Fitting a nanobody to the sheet of bS6m

An exposed beta sheet poses an awkward chemical problem. Hydrophobic side chains lie beside charged ones, and a binder has to cover the former without stripping water from polar groups it cannot satisfy. Here that surface belongs to bS6m, a protein of the small mitochondrial ribosomal subunit. Every structure and outcome below is computed, with nothing measured.

The target sequence: MPRYELALILKAMQRPETAATLKRTIEALMDRGAIVRDLENLGERALPYRISAHSQQHNRGGYFLVDFYAPTAAVESMVEHLSRDIDVIRGNIVKHPLTQELKECEGIVPVPLAEKLYSTKKRKK

The starting nanobody: QVQLQESGGGLVQPGGSLRLSCAASGTIISDIYMGWYRQAPGKERELVASIAGKGRTAYAESVEGRFTISRDNVKNTLYLQMNSLKPEDTAMYYCRDYYYNSWGQGTQVTVSS

Predicted starting complex, target first:
């Protein structure tokens, strides 16, 4: 399976709502056959311009990066899913250049979804 | 609006070096997932190098060990240091911001004797 990264901007929300949106996003990936390697919280930031998404204007957003493996066919479906989520400002999936390749891995342990979604000490600000 | 401007391309002999720059405006690029792409005549645009987080990098096999991606958060600029250049590296080079899916206009690199 190819490796991808999801560059994700969520609307600024309280921690429980952010966690719920991230959980929903990770579950949508896994439902499409993805194996999630990592979720990185890059923090809430001012957006470079006011962005309209789903009839709301946003000045700030939460930046995340999701590292995962998935079937190639799942990527377009996942992008469409993200475009319909009212709490997602931007969701772009890019293919990772595979310089140190999955073939030599002895296995990829999926990131425990609940621990990542509810462990917020590194996700704050 | 996010805008990216590449520079630093030019004509260089095989074995030479160049450093490409991608100046960003309208956004702060620190920790933002970004990449360099190239497109040779008659070929599809291909990923050359990417940088994410606090410096996690990845490279295409064809350039690994020769090219280095980096960024200067003070100057808000992404770099590609290209060493040991080969004629096969001749292409238009573009930078890309993955969060806003923005591209620069490109800078030409030509490696020829």
């Amino acid at each position: 399976m190819p490796r991808y990264e999801l560059a994700l901007i969520l609307k600024a929300m309280q921690r429980p709502e952010t966690a719920a949106t991230l959980k929903r996003t990770i579950e949508a990936l896994m439902d499409r056959g993805a194996i999630v390697r990592d979720l990185e919280n890059l923090g809430e930031r001012a957006l470079p311009y006011r962005i309209s998404a789903h009839s709301q204007q946003h000045n700030r957003g939460g930046y995340f990066l999701v590292d995962f493996y998935a079937p190639t066919a799942a990527v377009e479906s996942m992008v469409e899913h993200l475009s319909r989520d009212i709490d997602v400002i931007r969701g772009n999936i890019v293919k990772h250049p595979l310089t140190q390749e999955l073939k030599e891995c002895e296995g990829i342990v999926p990131v425990p979804l609940a621990e990542k979604l509810y462990s917020t000490k590194k996700r704050k600000k | 609006q996010v805008q990216l401007q590449e520079s630093g391309g030019g004509l260089v002999q095989p074995g030479g070096s160049l450093r490409l720059s991608c100046a960003a405006s309208g956004t702060i690029i620190s920790d933002i997932y970004m990449g360099w792409y190239r497109q040779a005549p008659g070929k599809e645009r291909e990923l050359v190098a990417s940088i994410a987080g606090k410096g996690r990098t990845a490279y295409a096999e064809s350039v690994e060990g020769r090219f280095t991606i980096s960024r200067d958060n003070v100057k808000n600029t992404l770099y590609l240091q290209m060493n040991s250049l080969k004629p096969e590296d001749t292409a238009m080079y573009y930078c890309r911001d993955y969060y806003y899916n923005s591209w620069g206009q490109g800078t030409q690199v030509t490696v020829s004797s």

Numbering is sequential along each chain and follows no antibody scheme. In the starting model, the binder's CDR3 lies over target A7, L8, I9 and Y63, CDR1 reaches target R45 and E5, and CDR2 meets target E5, E40 and P97. Each round alters the working design, the best so far.

Round 1 makes the replacement K54R in CDR2, where the lysine has no lasting contact with the target. The score is essentially unchanged, so the lysine stays. The arginine only grazes target E40 and N41, probably too lightly to matter.

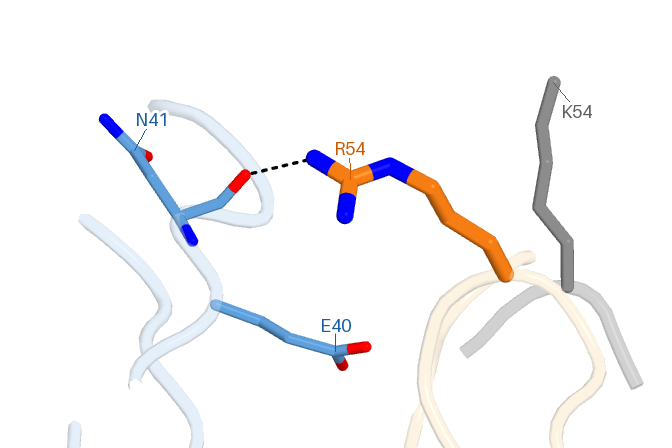
K54R beside target E40 and N41, with the old side chain gray, the new one orange and target residues blue. Here and below, any dashes link polar atoms that lie close in one sampled model; a bond that most other predictions lack is treated as absent in the text.

Round 2 tries A58M at a CDR2 alanine resting on target P97. It scores level with the working design and is not kept. Methionine reaches target H96 as well as P97, but binder R56 loses its salt bridge to target E40, and the effects may cancel.

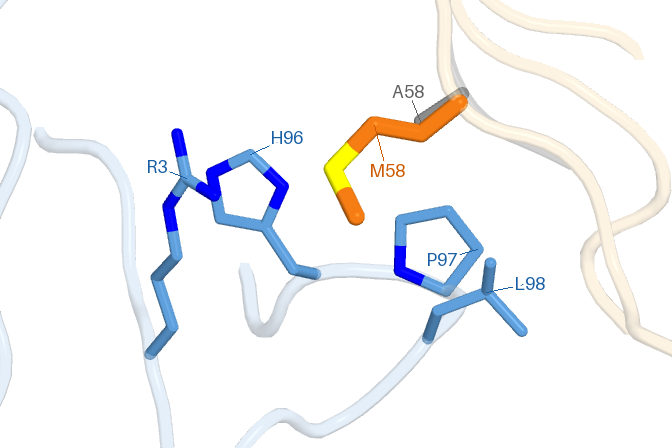
A58M with target R3, H96, P97 and L98.

Round 3 is S30Y+Y99L. Binder S30 hydrogen-bonds through its backbone to target R45, while Y99 in CDR3 covers target A7, L8, I9 and Y63. The pair scores far below the working design, with no reliable bound arrangement. Leucine may cover the patch poorly, though either replacement could be responsible.

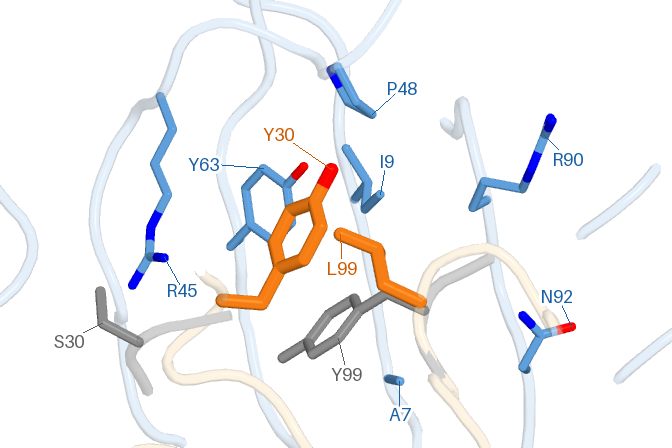
S30Y+Y99L with target A7, I9, R45 and Y63.

In round 4, Y33H+S50F changes a CDR1 tyrosine that lies against target E5, L65 and V94 and hydrogen-bonds to E5, along with a serine that brushes target P97. This is predicted to weaken binding greatly. The binder's placement becomes uncertain, so the smaller ring at 33 and the extra bulk at 50 both remain suspects.

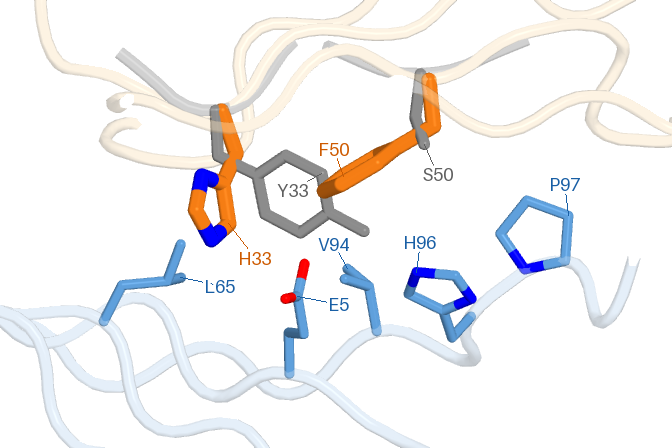
Y33H+S50F with target E5, L65, V94 and P97.

Round 5 puts G53K at a CDR2 glycine just within reach of target E40. The modelled interface deteriorates sharply, and no dependable complex emerges. A nearby acid might seem to invite lysine, but the loop perhaps needs glycine's small size or backbone freedom.

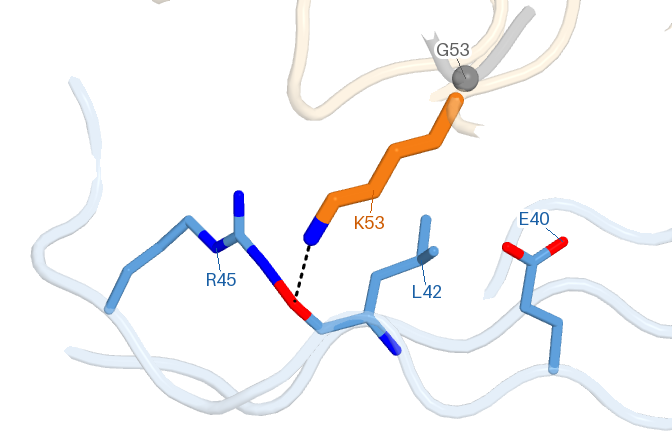
G53K with target E40, L42 and R45.

Round 6 tests Y100S in CDR3. The tyrosine nestles against target I9, P48 and Y63 and hydrogen-bonds to Y63. Serine is expected to hurt badly, leaving the binder without a convincing position. This replacement stands alone, so the likely lesson is that a hydroxyl without the ring cannot span these residues.

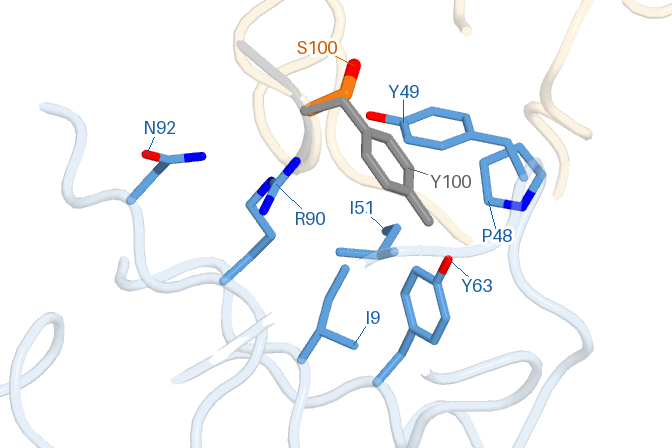
Y100S with target I9, P48, I51 and Y63.

Round 7, Y33F+Y59S, removes the hydroxyl from the binder tyrosine facing target E5 and shortens another that skims target P97 and T99. The variant scores far below the working design and cannot be placed with confidence. It is tempting to blame the hydroxyl, but binder Y59 could also be supporting CDR2.

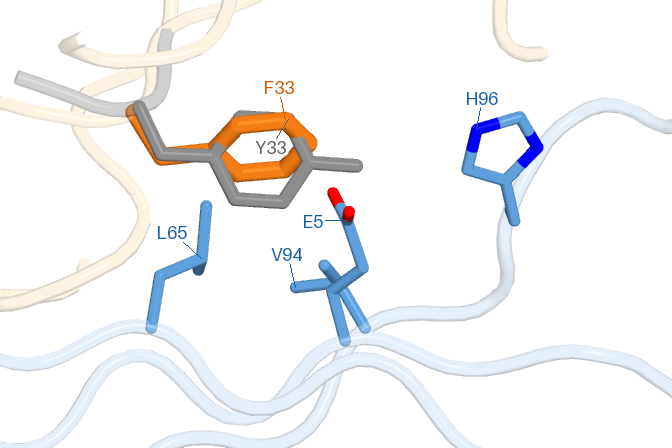
Y33F with target E5, L65, V94 and H96.

Round 8 combines I28S+Y33L in CDR1. I28 has only glancing contact with target R45, whereas Y33 covers target E5, L65 and V94. Binding is predicted to weaken, and the geometry is too uncertain to read. Leucine may be a poor substitute for the flat ring, or the isoleucine may help shape the loop.

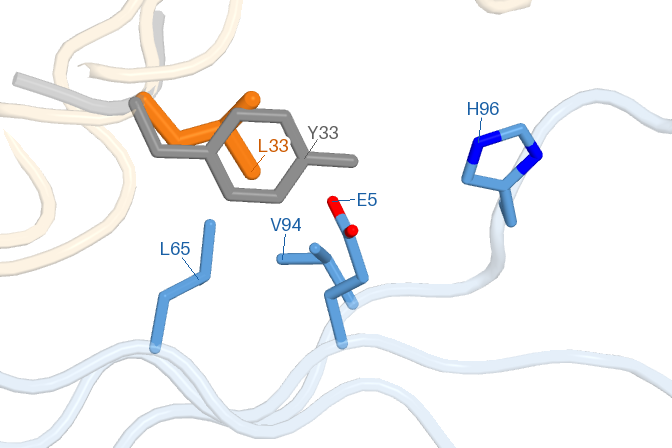
Y33L with target E5, L65, V94 and H96.

Round 9 introduces charges with Y33E+G53R, at that same binder tyrosine and at the glycine near target E40. The score falls far below the working design's, without a credible complex. Glutamate could repel target E5, and arginine may share lysine's difficulty at position 53.

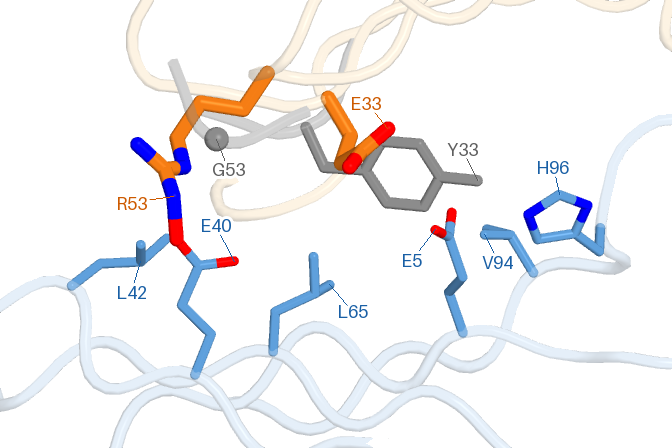
Y33E+G53R with target E5, E40, L42 and L65.

Round 10 is G26S+D31L. Binder G26 grazes target P48, and binder D31 forms a salt bridge with target R45. The prediction hardly moves, and the pair is set aside. The serine still only grazes P48, while the leucine leans on target L42 and R45. The binder shifts: its Y33 hydrogen-bonds to target H96 instead of E5, and its G53 and K54 backbones take up E5. Binder S30 and I32 lose their contacts with target R45 and Y63, respectively, so gains and losses plausibly balance.

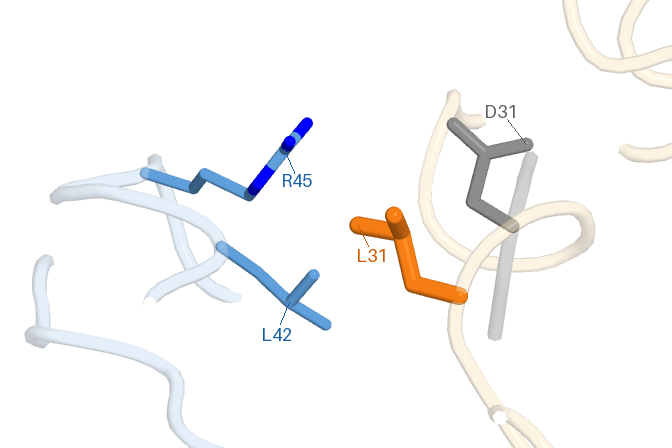
D31L with target L42 and R45.

Round 11 lengthens the binder acid paired with target R45, through D31E. It scores about the same, and aspartate is retained. Glutamate keeps the salt bridge, which suggests that the flexible arginine can accommodate either length.

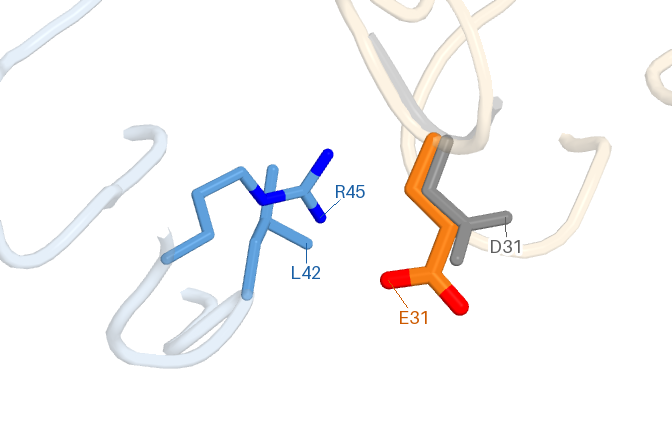
D31E with target L42 and R45.

Round 12 makes Y99P. Besides covering the hydrophobic patch, this binder tyrosine hydrogen-bonds to the backbone of target F64 and, through its own backbone, to target N92. Proline is expected to hurt severely, and no trustworthy binding mode results. It lacks both an aromatic ring and a backbone NH, and it may also distort CDR3.

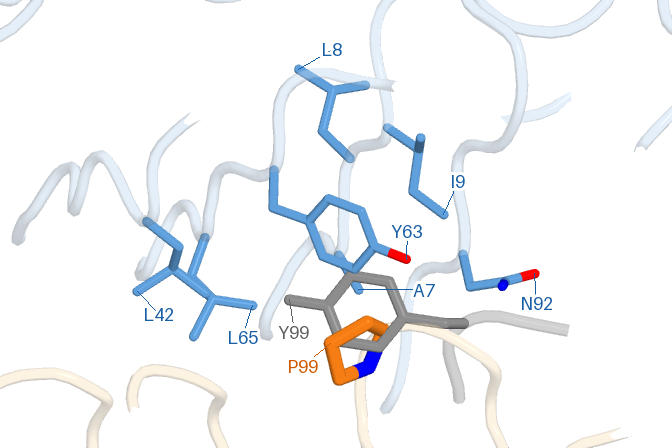
Y99P with target A7, I9, Y63 and N92.

In round 13, G26W+R56Y enlarges the binder glycine near target P48 and replaces the CDR2 arginine that forms salt bridges with target E5 and E40. It scores below the working design, with its placement unresolved. Losing the positive charge is a reasonable explanation, although the bulky tryptophan cannot be excluded.

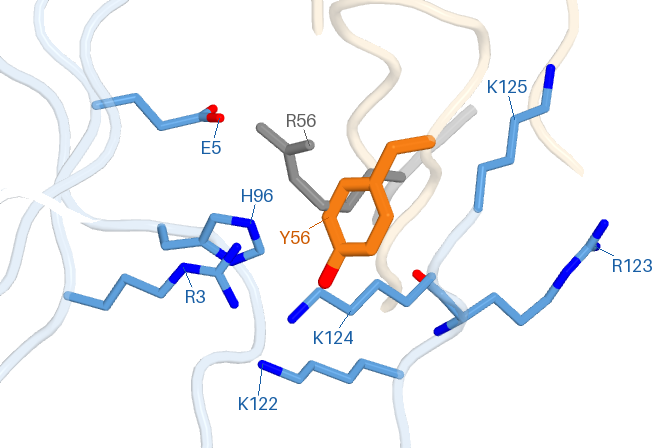
R56Y with target R3, E5 and H96.

Round 14 tries Y99F, removing the hydroxyl from the binder ring that sits over target A7, L8, I9 and Y63. This is predicted to strengthen binding greatly, and it becomes the working design. The hydrogen bonds to target F64 and N92 drop out of this model, but the ring keeps its packing partners and adds target L42, F64 and L65. Presumably the hydroxyl costs more to bury than its bond repays, and the bare ring settles more fully into the patch.

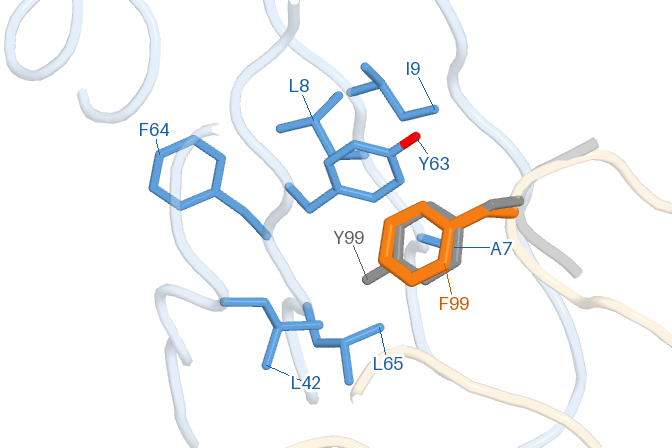
Y99F with target A7, L8, I9, L42, Y63, F64 and L65.

Round 15 adds A58F+Y98H. Binder A58 now touches target P97 and L98, while binder Y98 rests on target V94 and makes a backbone hydrogen bond to target N92. The modelled interface improves, and both are carried forward. Histidine preserves the tyrosine's contacts, and phenylalanine spreads over target R3, H96, P97 and Q100. That wider coverage is a plausible cause, though neither replacement is tested alone. The gain comes despite binder Y33 losing its hydrogen bond to target E5, and binder I32 and F99 losing contact with target Y63 and F64, respectively.

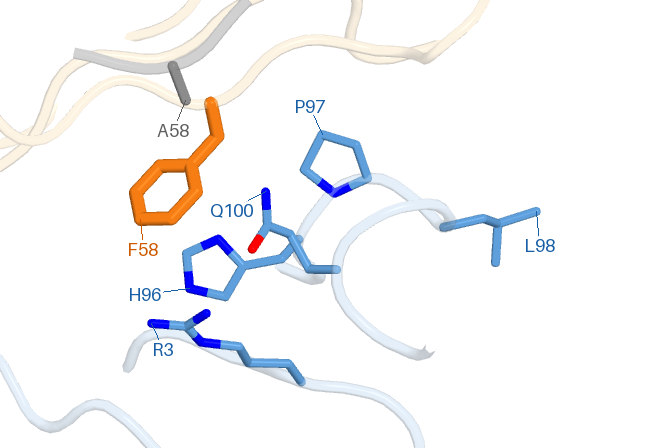
A58F with target R3, H96, P97, L98 and Q100.

Round 16, Y33L+F99Y, exchanges the binder ring on target E5, L65 and V94 and restores the hydroxyl over the hydrophobic patch. It scores far below the working design. Leucine keeps the same neighbours, while the tyrosine regains its hydrogen bonds but gives up target L42 and L65. New packing by binder D31 on target L42, and by binder I32 on target Y63, does not compensate. This fits a preference for a nonpolar ring at 99, though the leucine may share the blame.

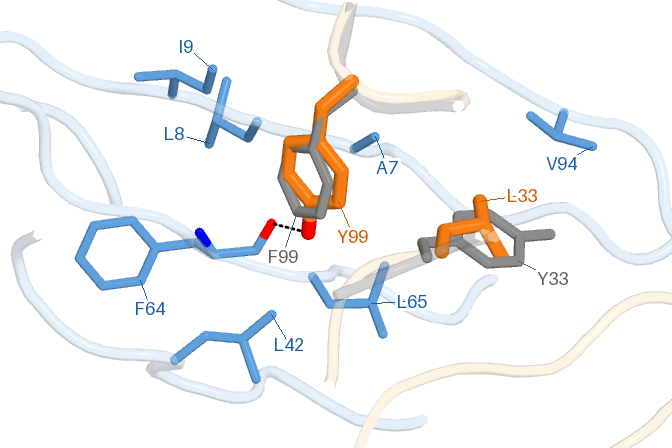
Y33L+F99Y with target A7, I9, L42, F64, L65 and V94.

Round 17 brings G26P+S30Q to CDR1, where the glycine brushes target P48 and the serine's backbone bonds to target R45. The pair is expected to help and joins the working design. Proline now packs against P48, and glutamine keeps the backbone bond. Added packing or a stiffer loop could explain the gain, but the contacts show no role for the glutamine side chain, and the two contributions cannot be separated.

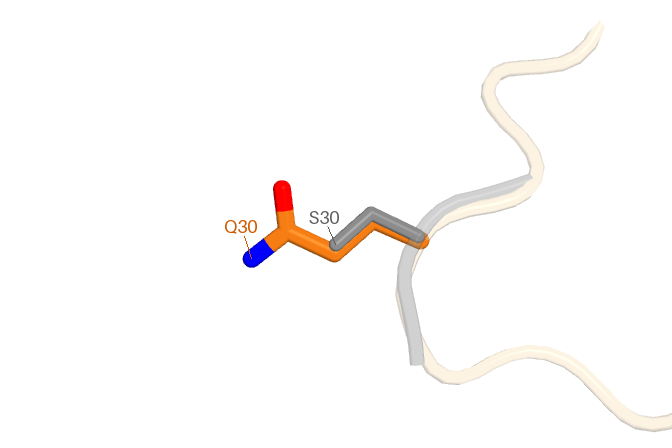
S30Q, with no target residue close enough to be drawn.

Round 18 applies Q30S+Y33L, at the binder's backbone link to target R45 and its ring on target E5, L65 and V94. Binding is predicted to weaken, so neither is kept. Serine holds the backbone bond, but leucine no longer reaches L65. Poorer coverage is a possible cause, although leucine does reach L65 in round 16 and losing the glutamine may matter too.

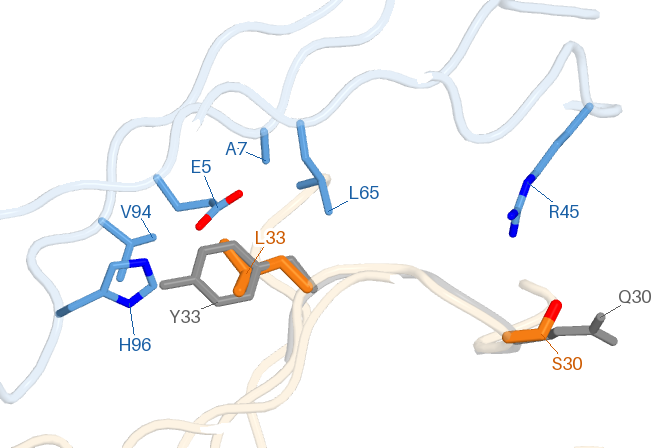
Q30S+Y33L with target E5, R45, L65 and V94.

The best design overall is that of round 17, carrying G26P+S30Q+A58F+Y98H+Y99F. It scores far above the start, and its interface is predicted with confidence.

Its sequence: QVQLQESGGGLVQPGGSLRLSCAASPTIIQDIYMGWYRQAPGKERELVASIAGKGRTFYAESVEGRFTISRDNVKNTLYLQMNSLKPEDTAMYYCRDHFYNSWGQGTQVTVSS

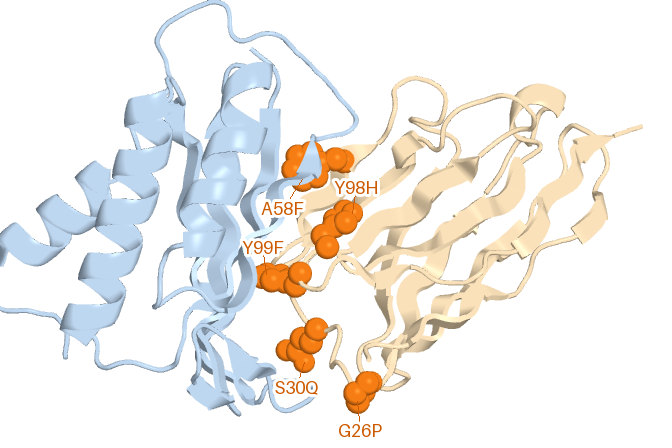
The final complex, with the target pale blue, the binder pale orange and side chains that differ from the start as orange spheres.

Against this target, the predictions favor an aromatic pair in CDR3. The clearest evidence supports phenylalanine at binder position 99, over target A7, L8, I9, L42, Y63 and L65, and tyrosine at 100, against target I9, P48, I51 and Y63. Around that core they favor keeping binder Y33 on target E5, L65 and V94, and binder R56 paired with target E5 and E40. They also favor binder F58 on target H96 and P97 and binder P26 on target P48, although all four of these preferences rest on paired replacements. Binder positions 30 and 98 hydrogen-bond through their backbones, while 31 and 54 tolerate the alternatives tried. The predictions argue against a ring hydroxyl or proline at 99, a small polar residue at 100, and a long basic side chain in place of the glycine at 53.